# Nanobody variants against a TRAM domain-containing protein

Our target was a TRAM domain-containing protein: MEDQVDEEVKNERVHRLITLNDQLAKEYASRFEGEVLEVIPEEHITEGNQENLIAGYTDNYLRVVFEGSDELIGKLVKVKITKAGYPHNEGQFVRVLEEQLS

Our starting nanobody, numbered sequentially along its chain, was: QVQLVESGGGLVQPGGSLRLSCAASGFTFSYYQMTWVRQAPGKGPEWIAVIISKFVRNRTDSTKGRFTISRDNAKNTLYLQMTSLKPEDTALYYCAKPEDDTGDFDYRGPGTQVTVSS

Here is the predicted structure of the unmutated complex.
Amino acid sequence: MEDQVDEEVKNERVHRLITLNDQLAKEYASRFEGEVLEVIPEEHITEGNQENLIAGYTDNYLRVVFEGSDELIGKLVKVKITKAGYPHNEGQFVRVLEEQLS
Amino acid sequence: QVQLVESGGGLVQPGGSLRLSCAASGFTFSYYQMTWVRQAPGKGPEWIAVIISKFVRNRTDSTKGRFTISRDNAKNTLYLQMTSLKPEDTALYYCAKPEDDTGDFDYRGPGTQVTVSS
Repeated sequence: MEDQVDEEVKNERVHRLITLNDQLAKEYASRFEGEVLEVIPEEHITEGNQENLIAGYTDNYLRVVFEGSDELIGKLVKVKITKAGYPHNEGQFVRVLEEQLS
Repeated sequence: QVQLVESGGGLVQPGGSLRLSCAASGFTFSYYQMTWVRQAPGKGPEWIAVIISKFVRNRTDSTKGRFTISRDNAKNTLYLQMTSLKPEDTALYYCAKPEDDTGDFDYRGPGTQVTVSS
């Protein structure tokens, strides 16, 4: 009984910390809405009926998902942050900065 | 010295077709997303579609399926193929390129006039 109650309390505390962390991450990211940041897209997103979505991280660790061709993966690009969110931010491709990173 | 120069506009009957061209120079054309925008008298600008490398996103429902955006990076040229033209398609059509630091489409050509009338 006591061990089961302790485990439920531990699980609730972990859940609350995850929820607070997600909210703080979204609040931080919202400061960058409308800004153009540099991203190296690293993965293709195949979720649902959304096609031609690619994702990567900015140098300040924002995960950004935006529409683009798989040809952009591995290139340094500029992306405008259009909507902050969790688990990712939405962006709009602007241009390639470097064709290939060496 | 970014330059965008549109051509291919003119007077056409309803149901007709036109192909607009946008010749680009002064920047690395293949690096940028590009768009076509139209503006009729007394109306705000209407974004037709964007093209990102091979990916196309249509922006205006009334032209979807009738207008096709494409590009030829070897020729530094953006295209808009227009079919089944209607009088409400009458407008000044221009291409645009985003500014690197804002993402705003501040670089535009002078446009080419399309007039659809009986």

Every structure and outcome you will meet here was predicted by computation, and none was tested at the bench.

## Variant 1

We began in the binder's CDR2, with Ile52 to Tyr, Lys54 to Ser and Arg59 to Ser. On the target, Ile52 had rested against Phe93, Lys54 had paired with Glu71, and Arg59 had grazed Gln92.

Predicted affinity was higher, and this became the template, the design receiving further edits. Tyr52 spread across target Glu71, Leu72, Phe93 and Val96, while binder Phe55 reached target Gly68 and Ser69. Neither serine made lasting contact, so broader packing may have outweighed the lost salt bridge.

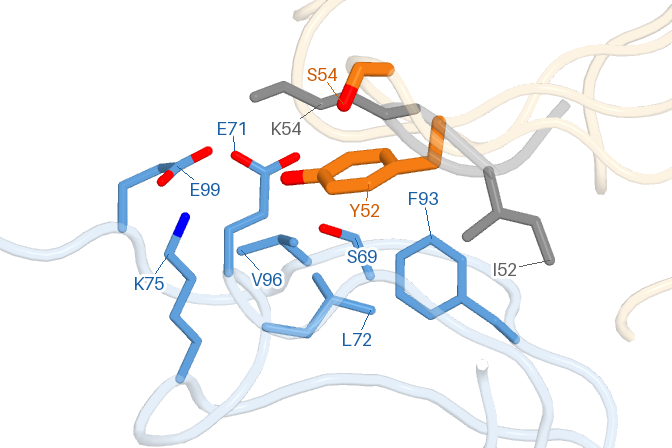
Ile52 to Tyr and Lys54 to Ser near target Glu71, Leu72 and Phe93, with old side chains gray, new ones orange and target residues blue. Dashes in these pictures mark polar contacts in a single prediction; some don't hold up in repeat predictions, and the text doesn't count them.

## Variant 2

Next came Tyr31 to Phe in CDR1 and Glu99 to Asn in CDR3. Tyr31 had bonded backbone to backbone with target Val96, touching both it and the target's own Glu99. Binder Glu99 had skimmed target Val94.

Predicted affinity was essentially unchanged, and the template stayed. Phe31 kept the backbone bond, which needs no hydroxyl, and Asn99 remained peripheral. Packing on Val96 and binder Asp101's salt bridge to target Lys78 disappeared without evident cost.

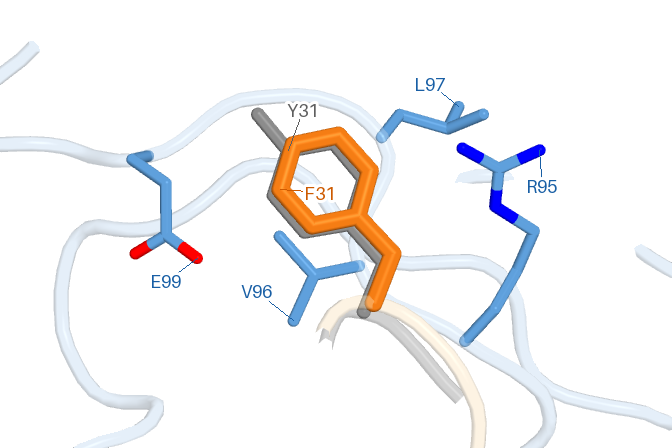
Tyr31 to Phe beside target Val96 and Glu99.

## Variant 3

Back in CDR2, we had Tyr52 to Ile and Ser53 to Gly. The tyrosine had covered the patch around target Phe93, and the serine had hydrogen-bonded to target Glu71.

The pair was superior by the score and entered the template. Ile52 lay against target Glu67 and Phe93, Gly53 made little contact, and binder Ser54 gained a backbone hydrogen bond to Glu71. Perhaps glycine's flexibility let the loop settle more comfortably.

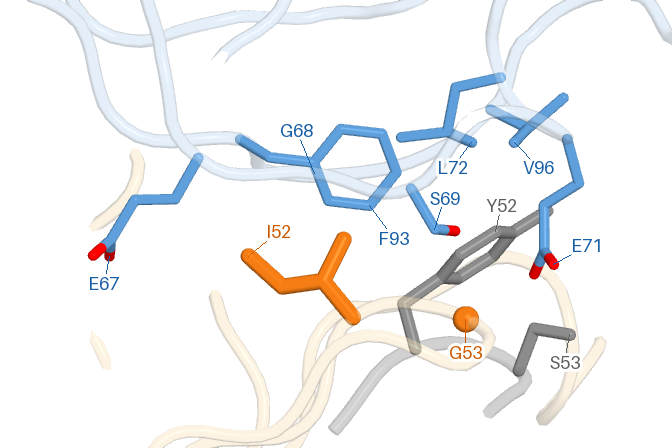
Tyr52 to Ile and Ser53 to Gly near target Glu67, Glu71 and Phe93.

## Variant 4

Tyr31 to Phe returned, alongside Asp104 to Tyr in CDR3. Tyr31 had sat against target Val96, and Asp104 had formed a salt bridge with target Lys80.

Predicted affinity was far lower, and no reliable pose emerged. Since Phe31 had been tolerated earlier, the lost charge pair was the likelier cause.

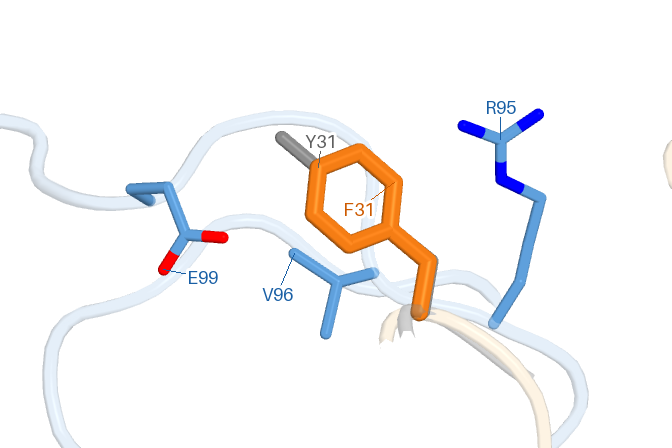
Tyr31 to Phe, laid onto the template's pose, near target Arg95 and Val96.

## Variant 5

Here the edits were Phe55 to Leu and Ser59 to Arg, both in CDR2. Phe55 had leaned on the target's Asn52, Glu67, Gly68 and Ser69, while Ser59 had lacked a steady partner.

This gave higher predicted affinity, and both edits were carried forward. Leu55 retained all those contacts except Ser69, and Arg59 formed a salt bridge with Glu67. Extra positive charge beside that acid plausibly helped, although neither edit was tested alone.

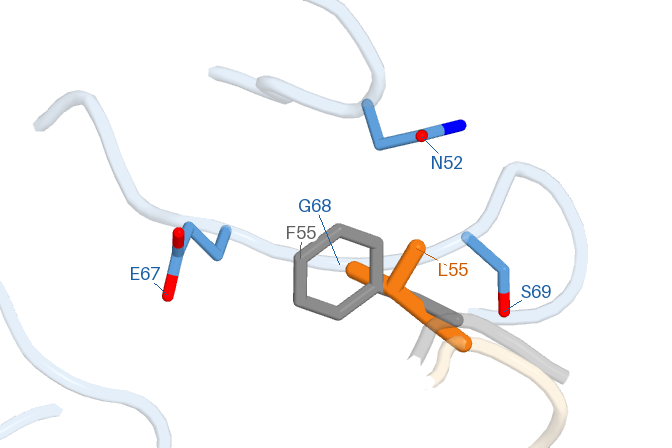
Phe55 to Leu beside target Asn52, Glu67, Gly68 and Ser69.

## Variant 6

We moved to CDR1 for Tyr31 to Ile and Gln33 to His. The old residues had made backbone bonds along a target strand, at Val96 and Val94 respectively. Gln33 had also touched target Phe93 and hydrogen-bonded to its backbone.

By the score, the variant was far inferior. It could not be placed confidently, so disturbed strand pairing was only a guess.

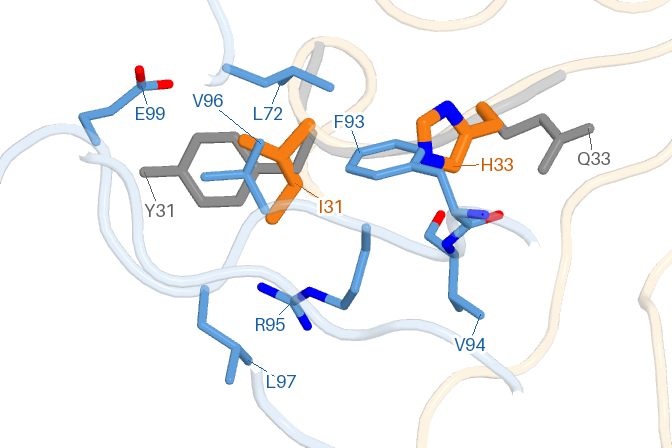
Tyr31 to Ile and Gln33 to His, overlaid on the template's pose, along target Phe93 through Leu97.

## Variant 7

This variant combined Tyr31 to Asn, Gln33 to Leu and, in CDR3, Gly103 to Leu. Tyr31 and Gln33 had held that same strand, while Gly103 had brushed target Val36, Lys80 and Val94.

Predicted affinity came out much lower. The strand's backbone pairing survived, but Leu33 could not supply glutamine's hydrogen bond. Leu103 pressed against target Lys80, Gln92 and Val94, possibly displacing binder Thr102 and Asp104, which lost their bonds to Lys80. Binder Tyr32 also lost its hydrogen bond to target Arg95, and gains elsewhere did not compensate.

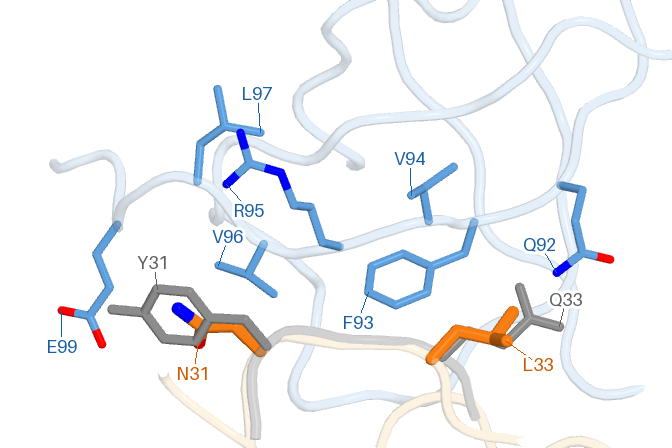
Tyr31 to Asn and Gln33 to Leu near target Phe93, Val94 and Val96.

## Variant 8

Each CDR then took an edit: Tyr32 to Phe, Leu55 to Ile and Asp104 to Ser. Their target partners had been Arg95, the patch around Glu67, and Lys80, respectively.

The result was markedly inferior by the score. Phe32 still touched Arg95 but made no hydrogen bond, Ile55 traded Glu67 for Ser69, and Ser104 hardly reached Lys80. Binder Ser54 also lost a hydrogen bond to target Glu71. These polar losses probably added up.

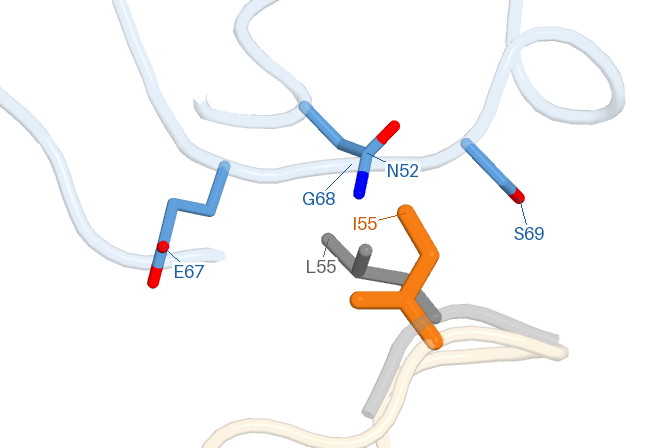
Leu55 to Ile among target Asn52, Glu67, Gly68 and Ser69.

## Variant 9

What about Gly53 to Ile, Ser54 to Tyr and Pro98 to Tyr? Gly53 had grazed target Glu71, Ser54 had hydrogen-bonded to target Ser69 and Glu71, and Pro98, in CDR3, had rested on target Val94.

Predicted affinity was far lower. Without a dependable pose, we could only suspect that the larger side chains lacked room.

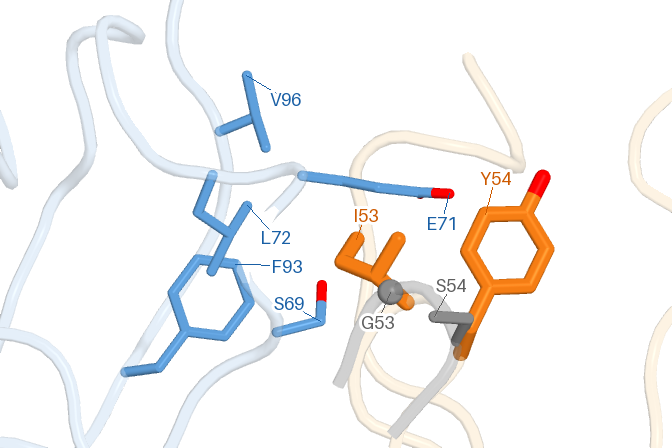
Ser54 to Tyr and Gly53 to Ile near target Ser69, Glu71 and Leu72.

## Variant 10

Then came Gln33 to Gly, Ile52 to Tyr and Leu55 to Tyr. Gln33 and Ile52 had shared target Phe93, while Ile52 and Leu55 had shared target Glu67.

This proved inferior by the score. Both tyrosines maintained the packing, and Tyr55 added a hydrogen bond to Glu67. Gly33 kept its backbone bond to target Val94 but lost Phe93 entirely, which may have been the main cost.

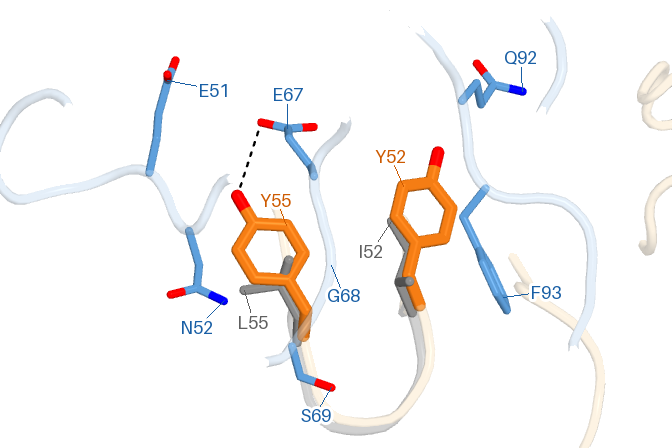
Leu55 to Tyr and Ile52 to Tyr beside target Asn52, Glu67 and Phe93.

## Variant 11

Tyr31 to Phe was now paired with Gly53 to Asp. Tyr31 had contacted target Val96 and Glu99, and Gly53 had lain just within reach of target Glu71.

Lower predicted affinity followed. Phe31 preserved its contacts. Asp53 hydrogen-bonded to target Ser69 but brought negative charge near Glu71, and binder Ser54 lost its backbone bond there. Repulsion or a shifted loop seemed a reasonable explanation.

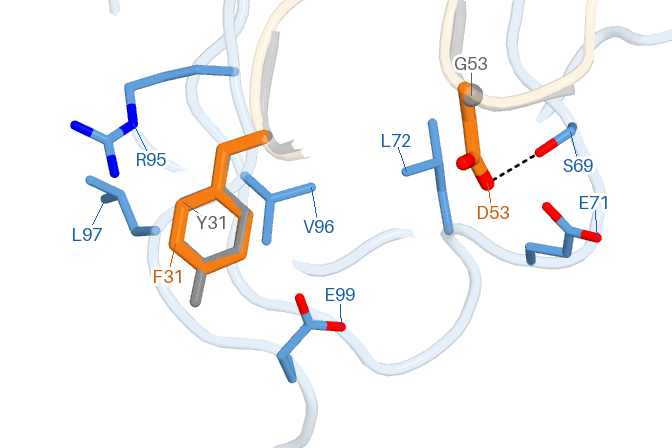
Tyr31 to Phe and Gly53 to Asp with target Ser69, Glu71 and Val96.

## Variant 12

Our next pair was Tyr31 to Ile and, in CDR2, Arg57 to Gln. Tyr31 had held target Val96, and Arg57 had lain against target Glu67 in a salt bridge.

The variant was greatly inferior by the score, with no trustworthy pose. Losing the charge could have mattered, as could placing a branched side chain at position 31.

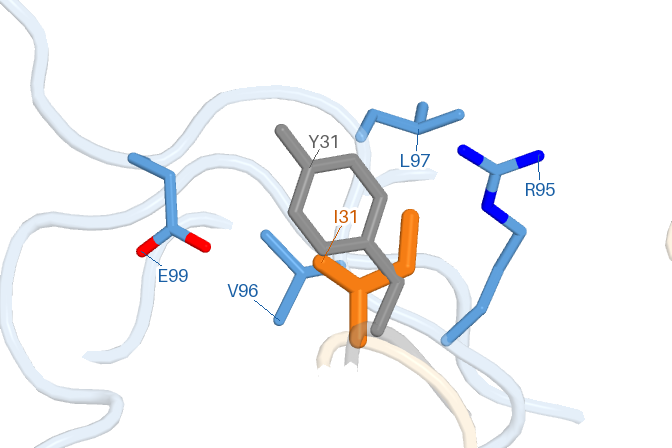
Tyr31 to Ile, superimposed on the template's pose, near target Val96 and Glu99.

## Variant 13

Here we had Ile52 to Tyr and, in CDR3, Asp100 to Glu. Ile52 had touched target Glu67 and Phe93, and Asp100 had paired with target Arg95.

Predicted affinity was lower, even though Tyr52 regained its broad patch and Glu100 bridged target Lys78 and Arg95. Meanwhile, binder Ser54 lost its bonds to target Glu71, and binder Leu55 slipped off Glu67. Tyrosine had been acceptable in variant 1, but perhaps suited the remodelled CDR2 less well.

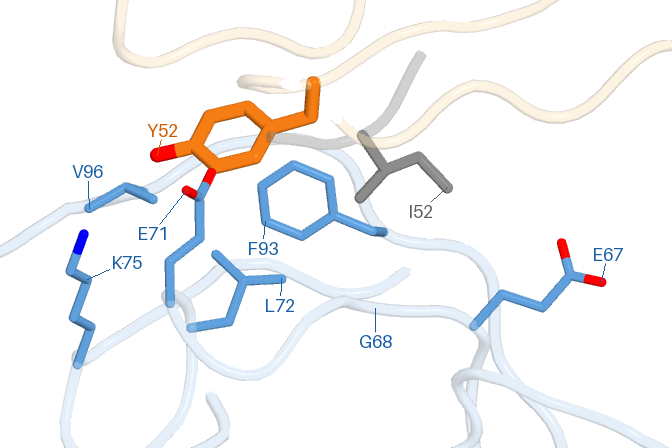
Ile52 to Tyr near target Glu71, Leu72, Phe93 and Val96.

## Variant 14

This time the edits were Gln33 to Tyr, Ser54 to His and Pro98 to Gln. On the target, Gln33 had engaged Phe93 and Val94, Ser54 had bonded to Ser69 and Glu71, and Pro98 had touched Val94.

We saw much lower predicted affinity. The placement was too uncertain for contacts to explain why.

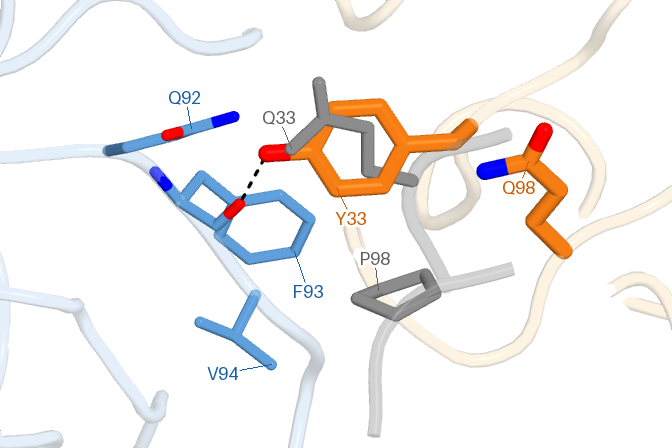
Gln33 to Tyr and Pro98 to Gln beside target Gln92, Phe93 and Val94.

## Variant 15

Tyr32 to Gln, Gln33 to Tyr and Gly103 to Met arrived together. The original CDR1 pair had gripped target Phe93 through Arg95, while Gly103 had skirted target Val36, Lys80 and Val94.

By the score, this was far inferior, and no convincing complex appeared. Crowding along the target strand was one possibility.

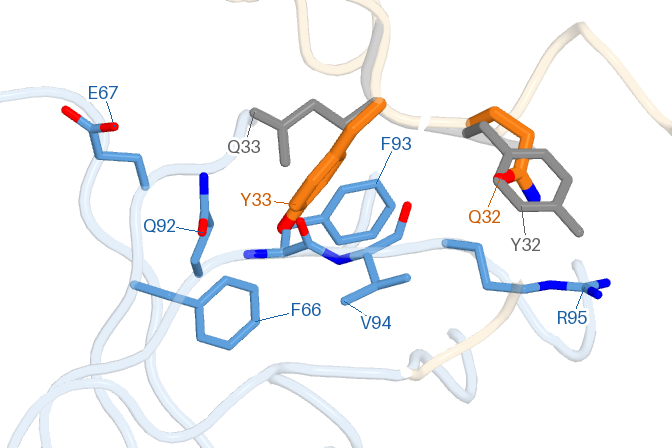
Gln33 to Tyr and Tyr32 to Gln, laid onto the template's pose, along target Gln92 through Arg95.

## Variant 16

And what of Tyr31 to Pro with Gly53 to Arg? Tyr31 had paired with the backbone of target Val96, and Gly53 had lightly touched target Glu71.

Predicted affinity was sharply lower, and the pose was unresolved. Proline lacks a backbone NH and arginine is less flexible in its backbone than glycine, so either could have disrupted its loop.

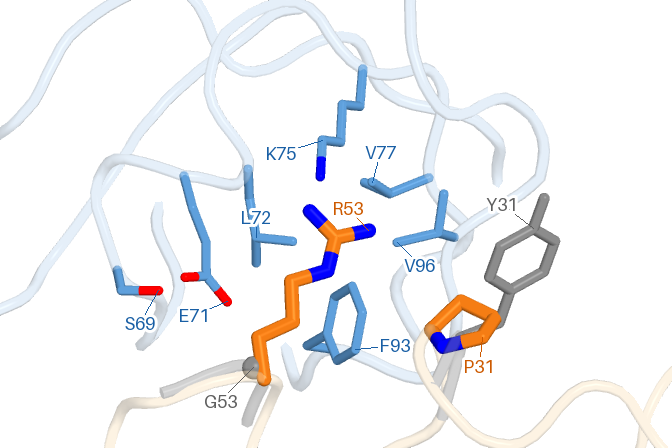
Tyr31 to Pro and Gly53 to Arg, overlaid on the template's pose, near target Glu71 and Val96.

## Variant 17

Tyr31 to Phe appeared again, with Pro98 to Trp. The old residues had rested on target Val96 and Val94, respectively.

The combination was far inferior by the score and could not be positioned reliably. Given the earlier tolerance of Phe31, suspicion fell on tryptophan's bulk.

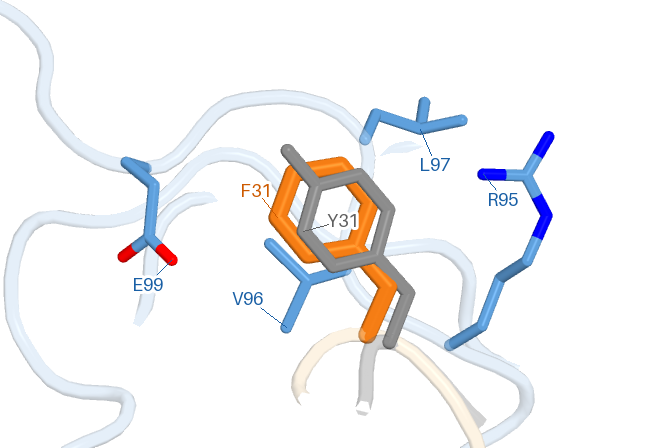
Tyr31 to Phe beside target Arg95, Val96, Leu97 and Glu99.

## What this target asked of a binder

The best design was variant 5: QVQLVESGGGLVQPGGSLRLSCAASGFTFSYYQMTWVRQAPGKGPEWIAVIIGSLVRNRTDSTKGRFTISRDNAKNTLYLQMTSLKPEDTALYYCAKPEDDTGDFDYRGPGTQVTVSS

Its predicted affinity was far higher than the start's, with a confidently modelled interface. The net edits were Ser53 to Gly, Lys54 to Ser and Phe55 to Leu.

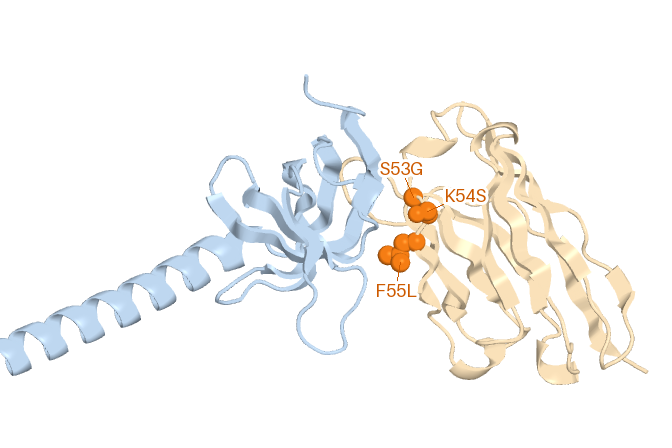
The whole final complex, with the target pale blue, the binder pale orange and side chains differing from the start as orange spheres.

So what did the predictions favor? In CDR1, they favored backbone pairing with target Val94 and Val96, supported by an aromatic residue at 31, Tyr32 bonding to target Arg95, and Gln33 reaching the backbone of target Phe93.

In CDR2, they favored moderate hydrophobic side chains at 52 and 55, flexible Gly53, and small, polar Ser54 facing target Ser69 and Glu71. Arginines at 57 and 59 answered target Glu67. In CDR3, they favored compact Pro98 on target Val94, with aspartates at 100, 101 and 104 meeting target Arg95, Lys78 and Lys80.

Because edits came in groups, the warnings remained inferences: avoid bulk at binder positions 53, 54, 98 and 103, negative charge beside target Glu71, and the loss of binder Gln33, Arg57 or Asp104.